Researcher: The surface this antibody Fv covers is largely acidic, spanning strands, helices and loops of a DUF2442 domain-containing protein from unclassified Spirochaetota. Numbering runs sequentially along each chain.

Target: MLKIKDIKWVNGYKIKVLFDGNNEKICDLSDFLEKGDFVELKDISLFKQFRNTGLSIEWPNELDLSSDTLFYIGN

Starting antibody: VH: EVQLQQSGPELVKPGASVKMSCKASGYTFTDYSMNWVKQSHGKSLEWIGRIIPKLGKAFYNQKFKGKATLTVDKSSRTAHMELRSLTSADSALYFCVRRFSSGTSPLRYWGQGTTVTVSS VL: DILLTQSPAILSVSPGERVSFSCRASQSVVLNLHWYQQRTNGSPRLVIKYASTLESGIPSRFSGSGSGTDFTLSINSVESEDIADYYCQQNFISPYTFGGGTKLEIK

Structure prediction before any mutation:
């Protein structure tokens, strides 16, 4: 799995992910907000409380997306 | 080492409720949710939901809303699941399970299971 | 809900043979597909995580492959201790779901 060096909030439901090797991607997560427990992240204050686990992004409600998922969906 | 010890088997009548426990050791209890999984008659596995001890907040598979209630007792490092209005369809093996540590979610540490038998 | 379909329901093989277990998802789970072994009277045991990563303590004869919707678990030389039910599980989108299982038998 790809390592994540850093994750920053951009605006709305977009994050900027810096992977090992200086590869950087913008991930728009808005499509996830209609799926399962991800609907909880429509609360932008909760959305912004993500943390970098090194191999994933994770929120306080234990929702997560793997580094491979972020790489796949990012631009 | 992570260990999850579940309460013993339950023989109960239709219409009753049952509450089972899952005692955790070997990790910081509040750092991970506790998941619950139903296994019907040695066949399908179904995720019931999870509870986040730090928040006391549970997330349920819609199929189990109204059937299952998840709670925690942080002081005893114990998670509980209550099943209400029991029918024969609730007869199953029930596992508590904790996720893998990386914040990505394979269900890694399984309890031994609690058998619930609903009989007339 | 993301449906996981496992096939076949039963695999019956001789010791030393290679076997493959199939799991198909109704929509992409990217790599969030995991494989479990459950022996009679046992709890599920994680074998493969993230489609292809071998869990610590699992024999190297086990391997996993696939991404998106089509996934395979393989045992390259089956041993008697491998008699069990095998399940795939996705945790990409809740509710998290399991396949119906494949029983491995030794004839």
């Amino acid at each position: 799995m790809l390592k994540i060096k850093d994750i920053k909030w951009v605006n709305g439901y977009k994050i900027k992910v810096l992977f090992d090797g200086n590869n950087e991607k913008i991930c728009d997560l808005s499509d996830f907000l209609e799926k399962g427990d991800f609907v909880e992240l429509k609360d932008i204050s909760l959305f912004k409380q993500f943390r970098n686990t090194g191999l994933s992004i994770e929120w306080p409600n234990e929702l997560d997306l793997s580094s491979d998922t972020l790489f796949y969906i990012g631009n | 080492e992570v260990q999850l010890q579940q309460s013993g088997p339950e023989l109960v009548k239709p219409g009753a409720s049952v509450k089972m426990s899952c005692k955790a050791s070997g990790y910081t209890f509040t750092d991970y949710s506790m998941n619950w999984v139903k296994q019907s008659h040695g066949k399908s596995l179904e995720w019931i939901g999870r509870i986040i001890p730090k928040l006391g907040k549970a997330f349920y598979n819609q199929k189990f809303k109204g059937k299952a209630t998840l709670t925690v007792d942080k002081s005893s490092r114990t998670a509980h699941m209550e099943l209400r209005s029991l029918t024969s369809a609730d007869s199953a093996l029930y596992f508590c399970v904790r996720r893998f540590s990386s914040g990505t979610s394979p269900l890694r540490y399984w309890g031994q299971g609690t058998t619930v038998t609903v009989s007339s | 809900d993301i449906l996981l379909t496992q096939s076949p329901a039963i695999l019956s093989v001789s010791p030393g043979e290679r076997v493959s277990f199939s799991c198909r998802a109704s929509q992409s789970v990217v790599l969030n597909l995991h494989w479990y072994q459950q022996r009679t009277n046992g709890s599920p045991r994680l074998v493969i995580k993230y489609a292809s990563t071998l869990e610590s303590g699992i024999p190297s004869r086990f391997s996993g492959s696939g991404s998106g919707t089509d996934f395979t678990l393989s045992i390259n030389s089956v041993e008697s201790e491998d008699i069990a039910d095998y399940y795939c599980q996705q945790n990409f989108i809740s509710p998290y779901t399991f396949g119906g299982g494949t029983k491995l038998e030794i004839k």

Modeller: Every structure and outcome here is a computational prediction, with no assay behind it.

Researcher: Light Asn32 grazes target Ser66 and Thr69. Would Asn32→Thr be a step backward?

Modeller: No, a predicted step forward, and it becomes the current lead. Threonine grazes the same residues, so the contacts don't explain the gain.

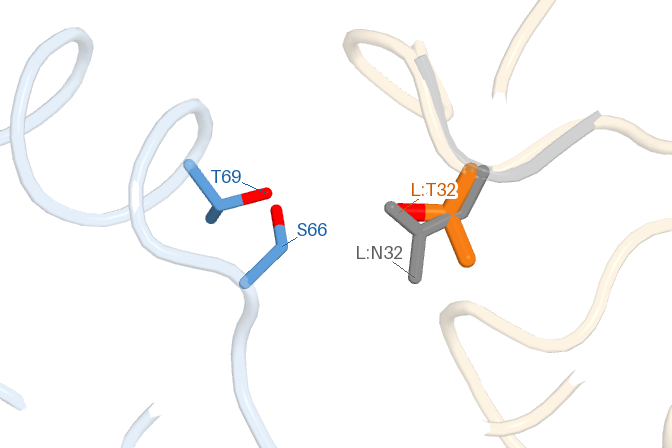
Light Asn32→Thr beside target Ser66 and Thr69, with the old side chain gray, the new orange and target residues blue. These views use one predicted model apiece and draw its polar contacts as dashes; a bond that most other predictions lack is treated as absent in the text.

Researcher: Heavy Lys57 forms a salt bridge with target Glu40, and light Tyr96 brushes target Leu63. What do Lys57→Gly and Tyr96→Val do to binding?

Modeller: They greatly weaken predicted binding, leaving no reliable pose. Losing the charge pair or the ring's bulk could be responsible.

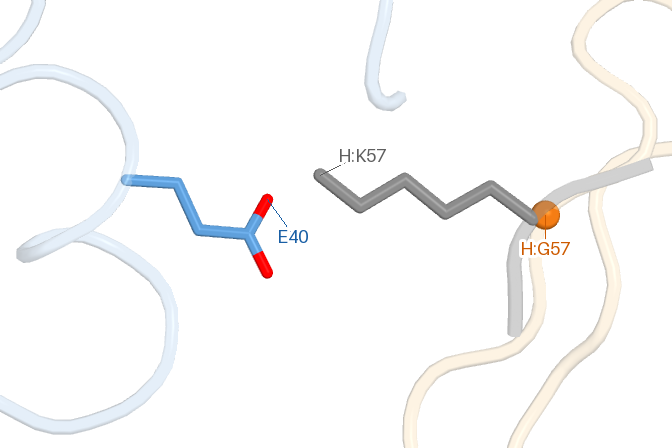
Heavy Lys57→Gly beside target Glu40.

Researcher: Light Phe92 rests against target Phe32 and Thr69. Is Phe92→His, with light Tyr96→Met beside target Leu63, likely to gain or lose affinity?

Modeller: Likely to lose a great deal. The mutant cannot be placed confidently. Polar histidine may suit that hydrophobic contact poorly, but either substitution could be responsible.

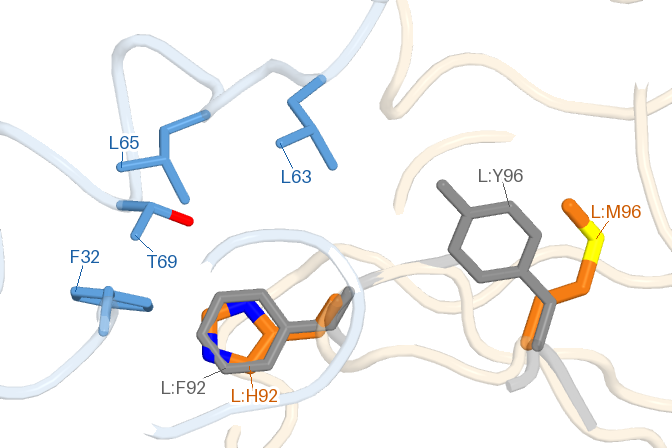
Light Phe92→His and Tyr96→Met on the earlier pose, near target Phe32, Leu63 and Thr69.

Researcher: Heavy Tyr32 grazes target Glu62, heavy Phe59 covers target Asp37, Glu40 and Asn61, and heavy Ser102 hydrogen-bonds to target Arg51. Light Ile93 meets target Phe32, Lys35 and Phe38. Would heavy Tyr32→Thr, Phe59→Tyr and Ser102→Leu with light Ile93→Ala be a setback?

Modeller: Yes, modelled binding worsens sharply. The new heavy residues hydrogen-bond to target Glu62, Glu40 and Thr53 respectively, but light Ala93 makes no steady contact, and its neighbours lose contacts too. Lost hydrophobic packing plausibly outweighs the new bonds.

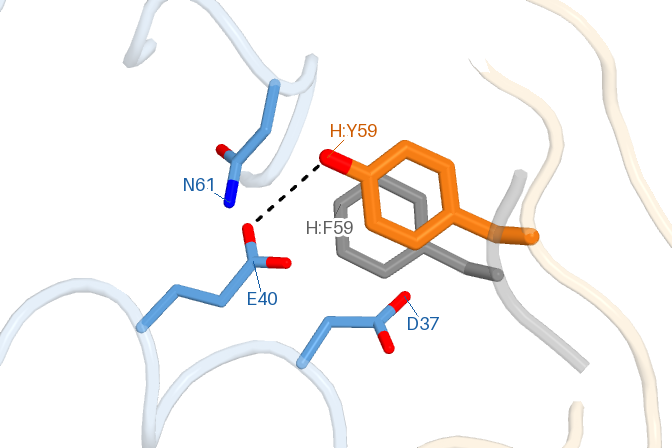
Heavy Phe59→Tyr beside target Asp37, Glu40 and Asn61.

Researcher: Heavy Ser33 hydrogen-bonds to target Glu62, heavy Arg99 pairs with target Glu58, Glu62 and Asp64, and light Tyr50 touches target Met1. What do heavy Ser33→Ile, Phe59→Pro and Arg99→Asn with light Tyr50→His do?

Modeller: Predicted binding falls steeply, with no dependable pose. Removing so much polar bonding and aromatic packing together probably costs too much.

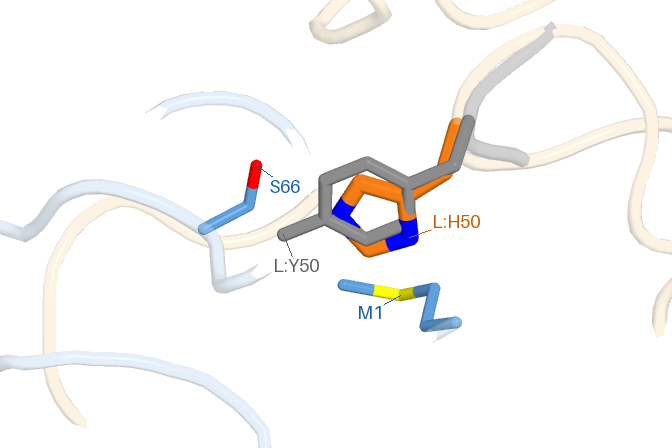
Light Tyr50→His on the earlier pose, near target Met1 and Ser66.

Researcher: Heavy Ser105 skims target Asp64, and light Leu31 lies against target Asp68. Should Ser105→Ala with Leu31→Phe gain or lose affinity?

Modeller: Likely neither. Predicted affinity holds, so the current lead stays. Both contacts persist, suggesting tolerant positions, although heavy Phe59 loses target Asn61 and heavy Ser102 loses its bond to target Arg51.

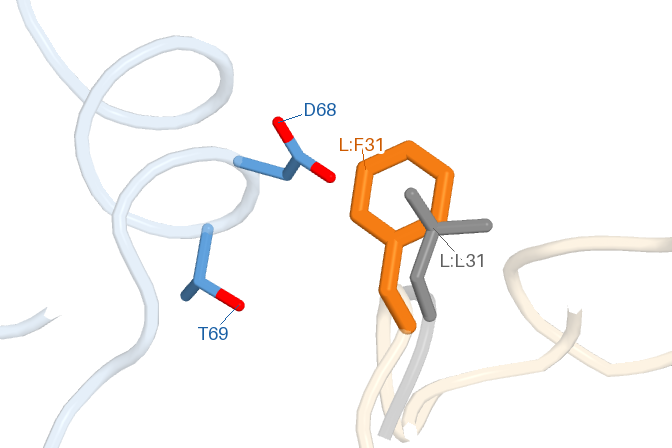
Light Leu31→Phe beside target Asp68 and Thr69.

Researcher: Would heavy Ser33→Ala and Arg99→Gly, replacing two partners of target Glu62, be a step backward?

Modeller: Yes, a large predicted one, with no convincing pose. Neither new side chain can bond to the acidic strands, which may explain it.

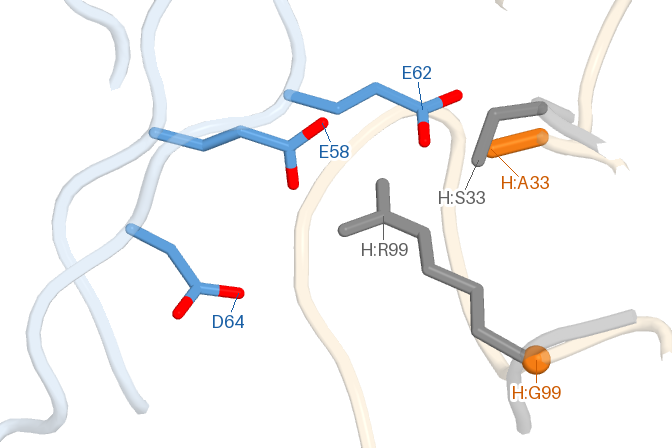
Heavy Ser33→Ala and Arg99→Gly on the earlier pose, near target Glu58, Glu62 and Asp64.

Researcher: Heavy Ser101 has no steady contact, heavy Gly103's backbone bonds to target Ser56 and Glu58, and heavy Thr104 grazes target Asp64. What do Ser101→Arg, Gly103→Ala and Thr104→Ser do, together with light Leu31→Lys at target Asp68?

Modeller: They strengthen predicted binding and all carry forward. Heavy Ser104 hydrogen-bonds to target Asp64 through backbone and side chain, while heavy Arg101, heavy Ala103 and light Lys31 brush target Glu58, Asp64 and Asp68 respectively. Those bonds and the added positive charge probably suit this acidic surface.

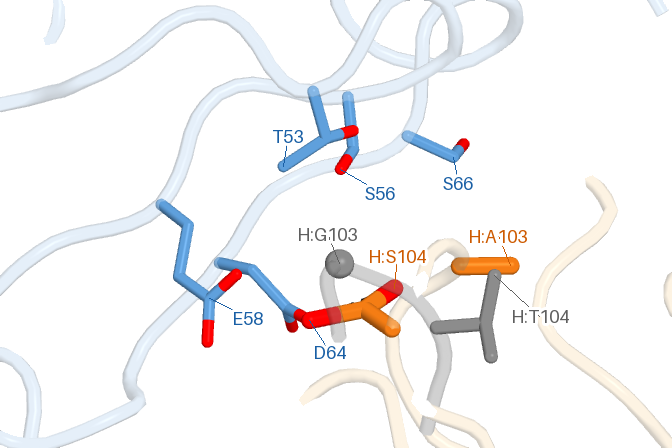
Heavy Gly103→Ala and Thr104→Ser near target Ser56, Glu58 and Asp64.

Researcher: Heavy Arg50 pairs with target Asp37 and bonds to target Asn61's backbone, while heavy Ser102 now skims target Ser56. Are Arg50→Glu and Ser102→Val likely to raise or lower affinity?

Modeller: They are expected to lower it greatly. No trustworthy pose emerges, perhaps because the new glutamate repels target Asp37.

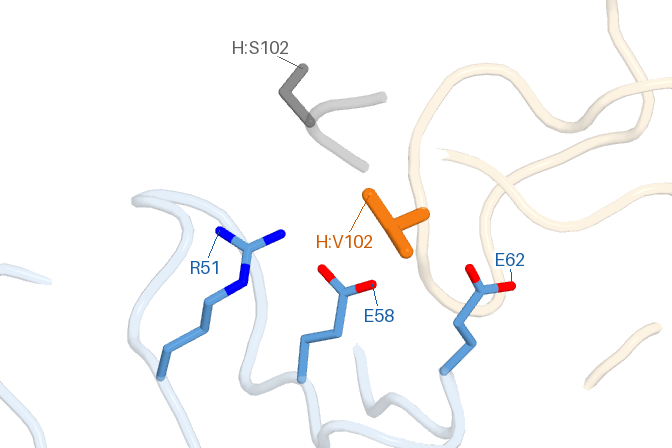
Heavy Ser102→Val on the earlier pose, near target Arg51, Glu58 and Glu62.

Researcher: Heavy Lys54 has no steady partner. Would Lys54→Arg be a setback?

Modeller: No, the prediction is more like standing still, and the current lead stays. Arginine bonds to target Pro60's backbone, apparently adding little.

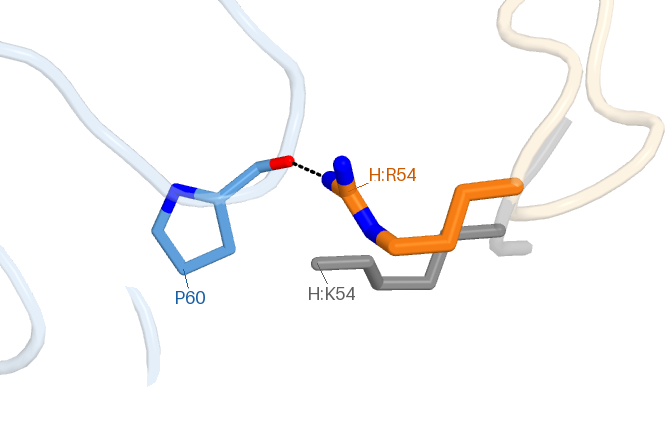
Heavy Lys54→Arg beside target Pro60.

Researcher: Heavy Phe100 lacks steady target contact, while heavy Ser104 bonds to target Asp64. What do Phe100→Asp and Ser104→Thr do?

Modeller: They severely weaken computed binding, leaving the pose uncertain. Earlier leads accommodate that threonine, so I suspect the aspartate, which may disturb the loop or repel the acidic surface.

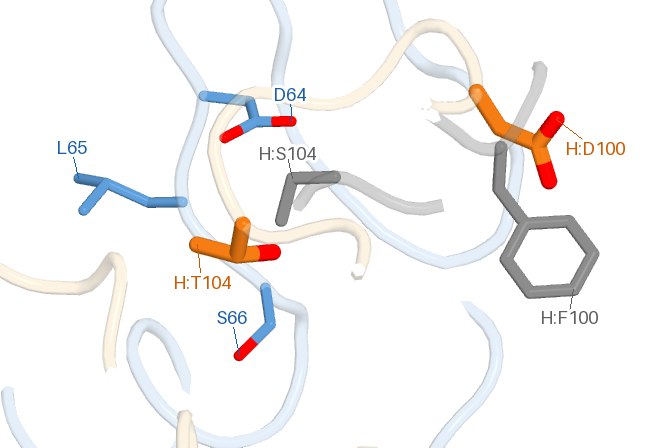
Heavy Phe100→Asp and Ser104→Thr on the earlier pose, near target Asp64, Leu65 and Ser66.

Researcher: Heavy Tyr32 and Ser33 meet target Glu62, heavy Ile52 rests on target Asn61, and light Lys31 grazes target Asp68. Assess heavy Tyr32→His, Ser33→Tyr and Ile52→Glu with light Lys31→Asn.

Modeller: The predicted affinity loss is large, with no reliable placement. Tyrosine may crowd target Glu62, and glutamate brings a like charge near it.

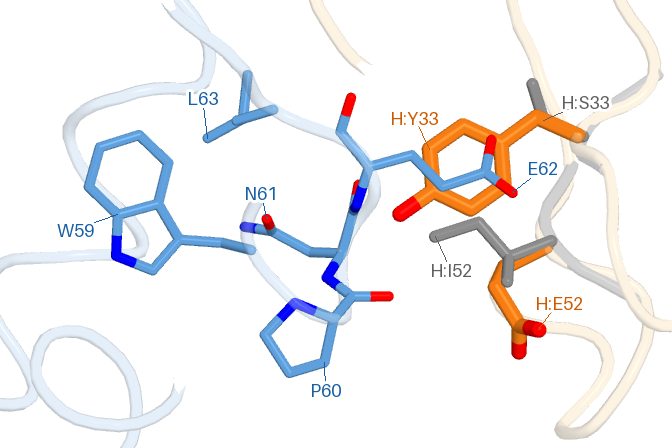
Heavy Ser33→Tyr and Ile52→Glu on the earlier pose, near target Asn61 and Glu62.

Researcher: Heavy Ser102 and light Tyr96 only brush target Ser56 and Leu63 respectively. Would Ser102→Arg with Tyr96→Phe be a step backward?

Modeller: Yes, predicted binding is far worse. The arginine lies against target Leu55, and the phenylalanine makes no steady contact. Added loop bulk or the missing hydroxyl might matter, but the contacts hardly explain so large a drop.

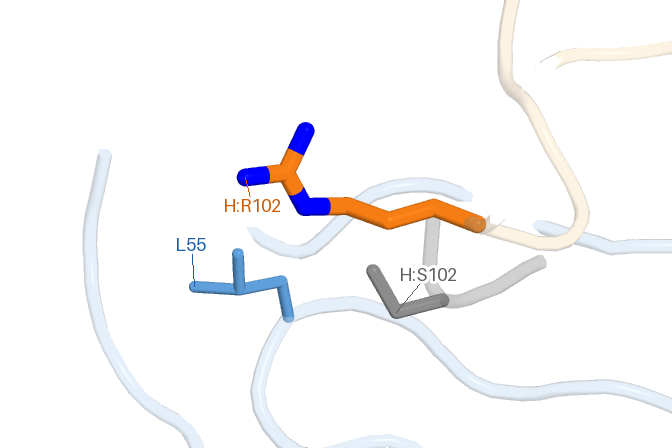
Heavy Ser102→Arg beside target Leu55.

Researcher: Heavy Arg50 and Ile52 between them hold target Asp37 and Asn61. What do Arg50→Ser and Ile52→Phe do?

Modeller: Modelled binding weakens greatly, and no clear pose remains. Serine cannot supply the salt bridge, and phenylalanine may be too bulky.

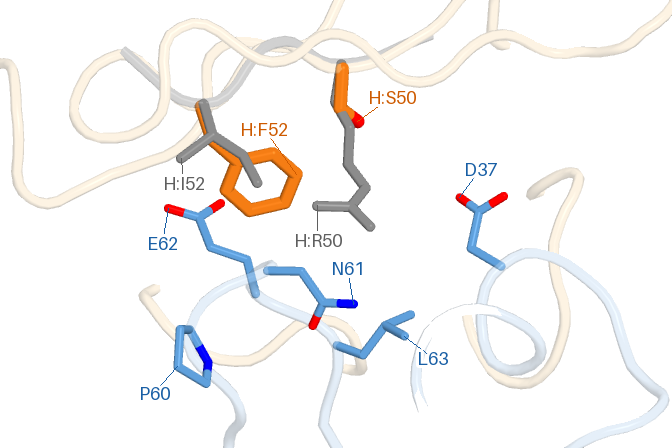
Heavy Arg50→Ser and Ile52→Phe on the earlier pose, near target Asp37 and Asn61.

Researcher: Heavy Tyr32 skims target Glu62, as heavy Ser102 does target Ser56. Should Tyr32→His with Ser102→Gly gain or lose affinity?

Modeller: A gain is predicted, making this the current lead. The histidine has no steady contact, and the glycine brushes target Glu58, Glu62 and Asp64. Heavy Arg101 now pairs with target Glu58 and rests on target Thr53, despite nearing positive target Arg51, while heavy Arg99 loses its bridge to target Glu62. Glycine's flexibility may let the loop resettle, though neither substitution appears alone.

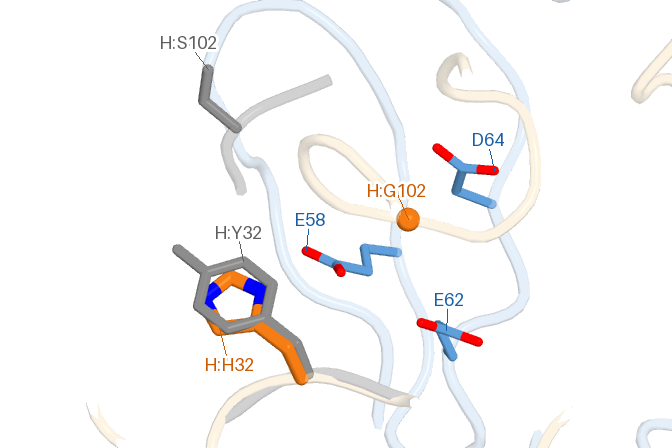
Heavy Tyr32→His and Ser102→Gly near target Glu58, Glu62 and Asp64, with the old binder laid onto the new pose.

Researcher: Light Asn91 has no steady contact, and light Phe92 meets target Phe32 and Thr69. Would Asn91→Gly with Phe92→Leu be a setback?

Modeller: No, a predicted advance, and both carry forward. Leucine keeps only target Phe32, while glycine has no steady partner. A smaller hydrophobic residue on a more flexible loop may fit better, but the contacts don't show why.

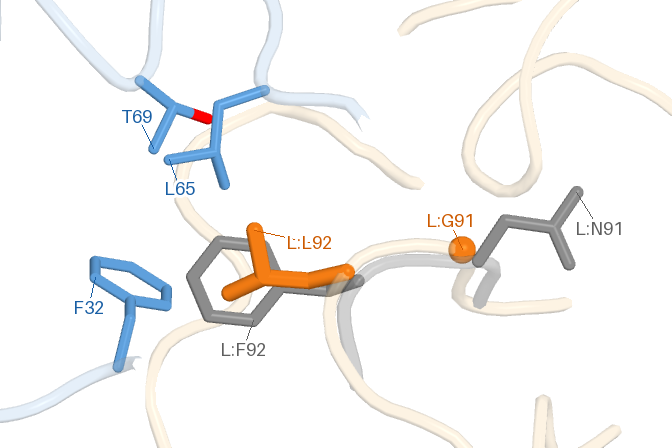
Light Asn91→Gly and Phe92→Leu near target Phe32, Leu65 and Thr69.

Researcher: Heavy Ile52 rests on target Asn61. What does Ile52→Val do?

Modeller: Nothing notable. Predicted binding holds steady, so the current lead stays. Valine meets target Glu62 while heavy Leu55 takes over target Asn61, possibly compensating.

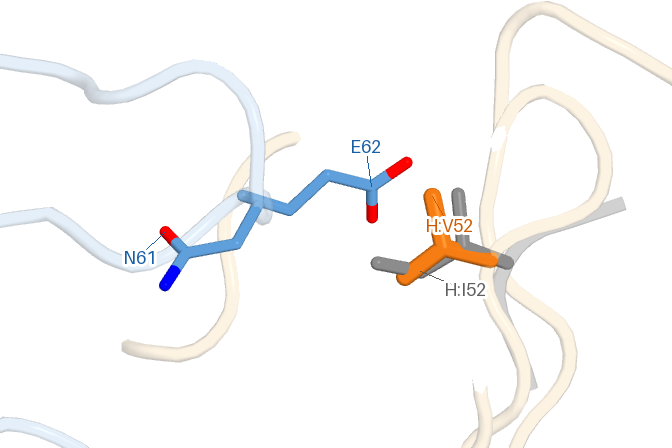
Heavy Ile52→Val beside target Asn61 and Glu62.

Researcher: Which design is best overall?

Modeller: The one carrying heavy Tyr32→His, Ser101→Arg, Ser102→Gly, Gly103→Ala and Thr104→Ser, with light Leu31→Lys, Asn32→Thr, Asn91→Gly and Phe92→Leu. It is predicted to bind far better than the start, with a confidently modelled interface.

Its sequence: VH: EVQLQQSGPELVKPGASVKMSCKASGYTFTDHSMNWVKQSHGKSLEWIGRIIPKLGKAFYNQKFKGKATLTVDKSSRTAHMELRSLTSADSALYFCVRRFRGASSPLRYWGQGTTVTVSS VL: DILLTQSPAILSVSPGERVSFSCRASQSVVKTLHWYQQRTNGSPRLVIKYASTLESGIPSRFSGSGSGTDFTLSINSVESEDIADYYCQQGLISPYTFGGGTKLEIK

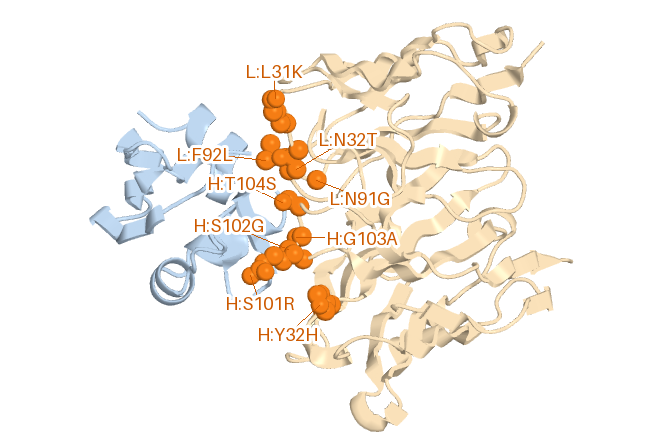
The final complex, target pale blue and binder pale orange, with substituted side chains as orange spheres.

Researcher: What does this target want from a binder?

Modeller: The predictions favor positive charges and hydrogen-bond donors facing its acids: heavy Lys57 at target Glu40, heavy Arg101 at target Glu58, and serines at heavy 33, heavy 104 and light 94 for target Glu62, Asp64 and Asp37. Heavy Arg50 bonds to target Asn61's backbone, with heavy Ile52 and Phe59 packing nearby. Small residues at heavy 102 and 103 seem to let that loop's backbone reach the strands. Target Phe32 calls for hydrophobic partners, here light Leu92 and Ile93.

The predictions argue against adding acidic residues, trimming light Ile93, or replacing heavy Ser33, Arg50 or Arg99 or light Tyr96, although each warning rests on mutants with several substitutions.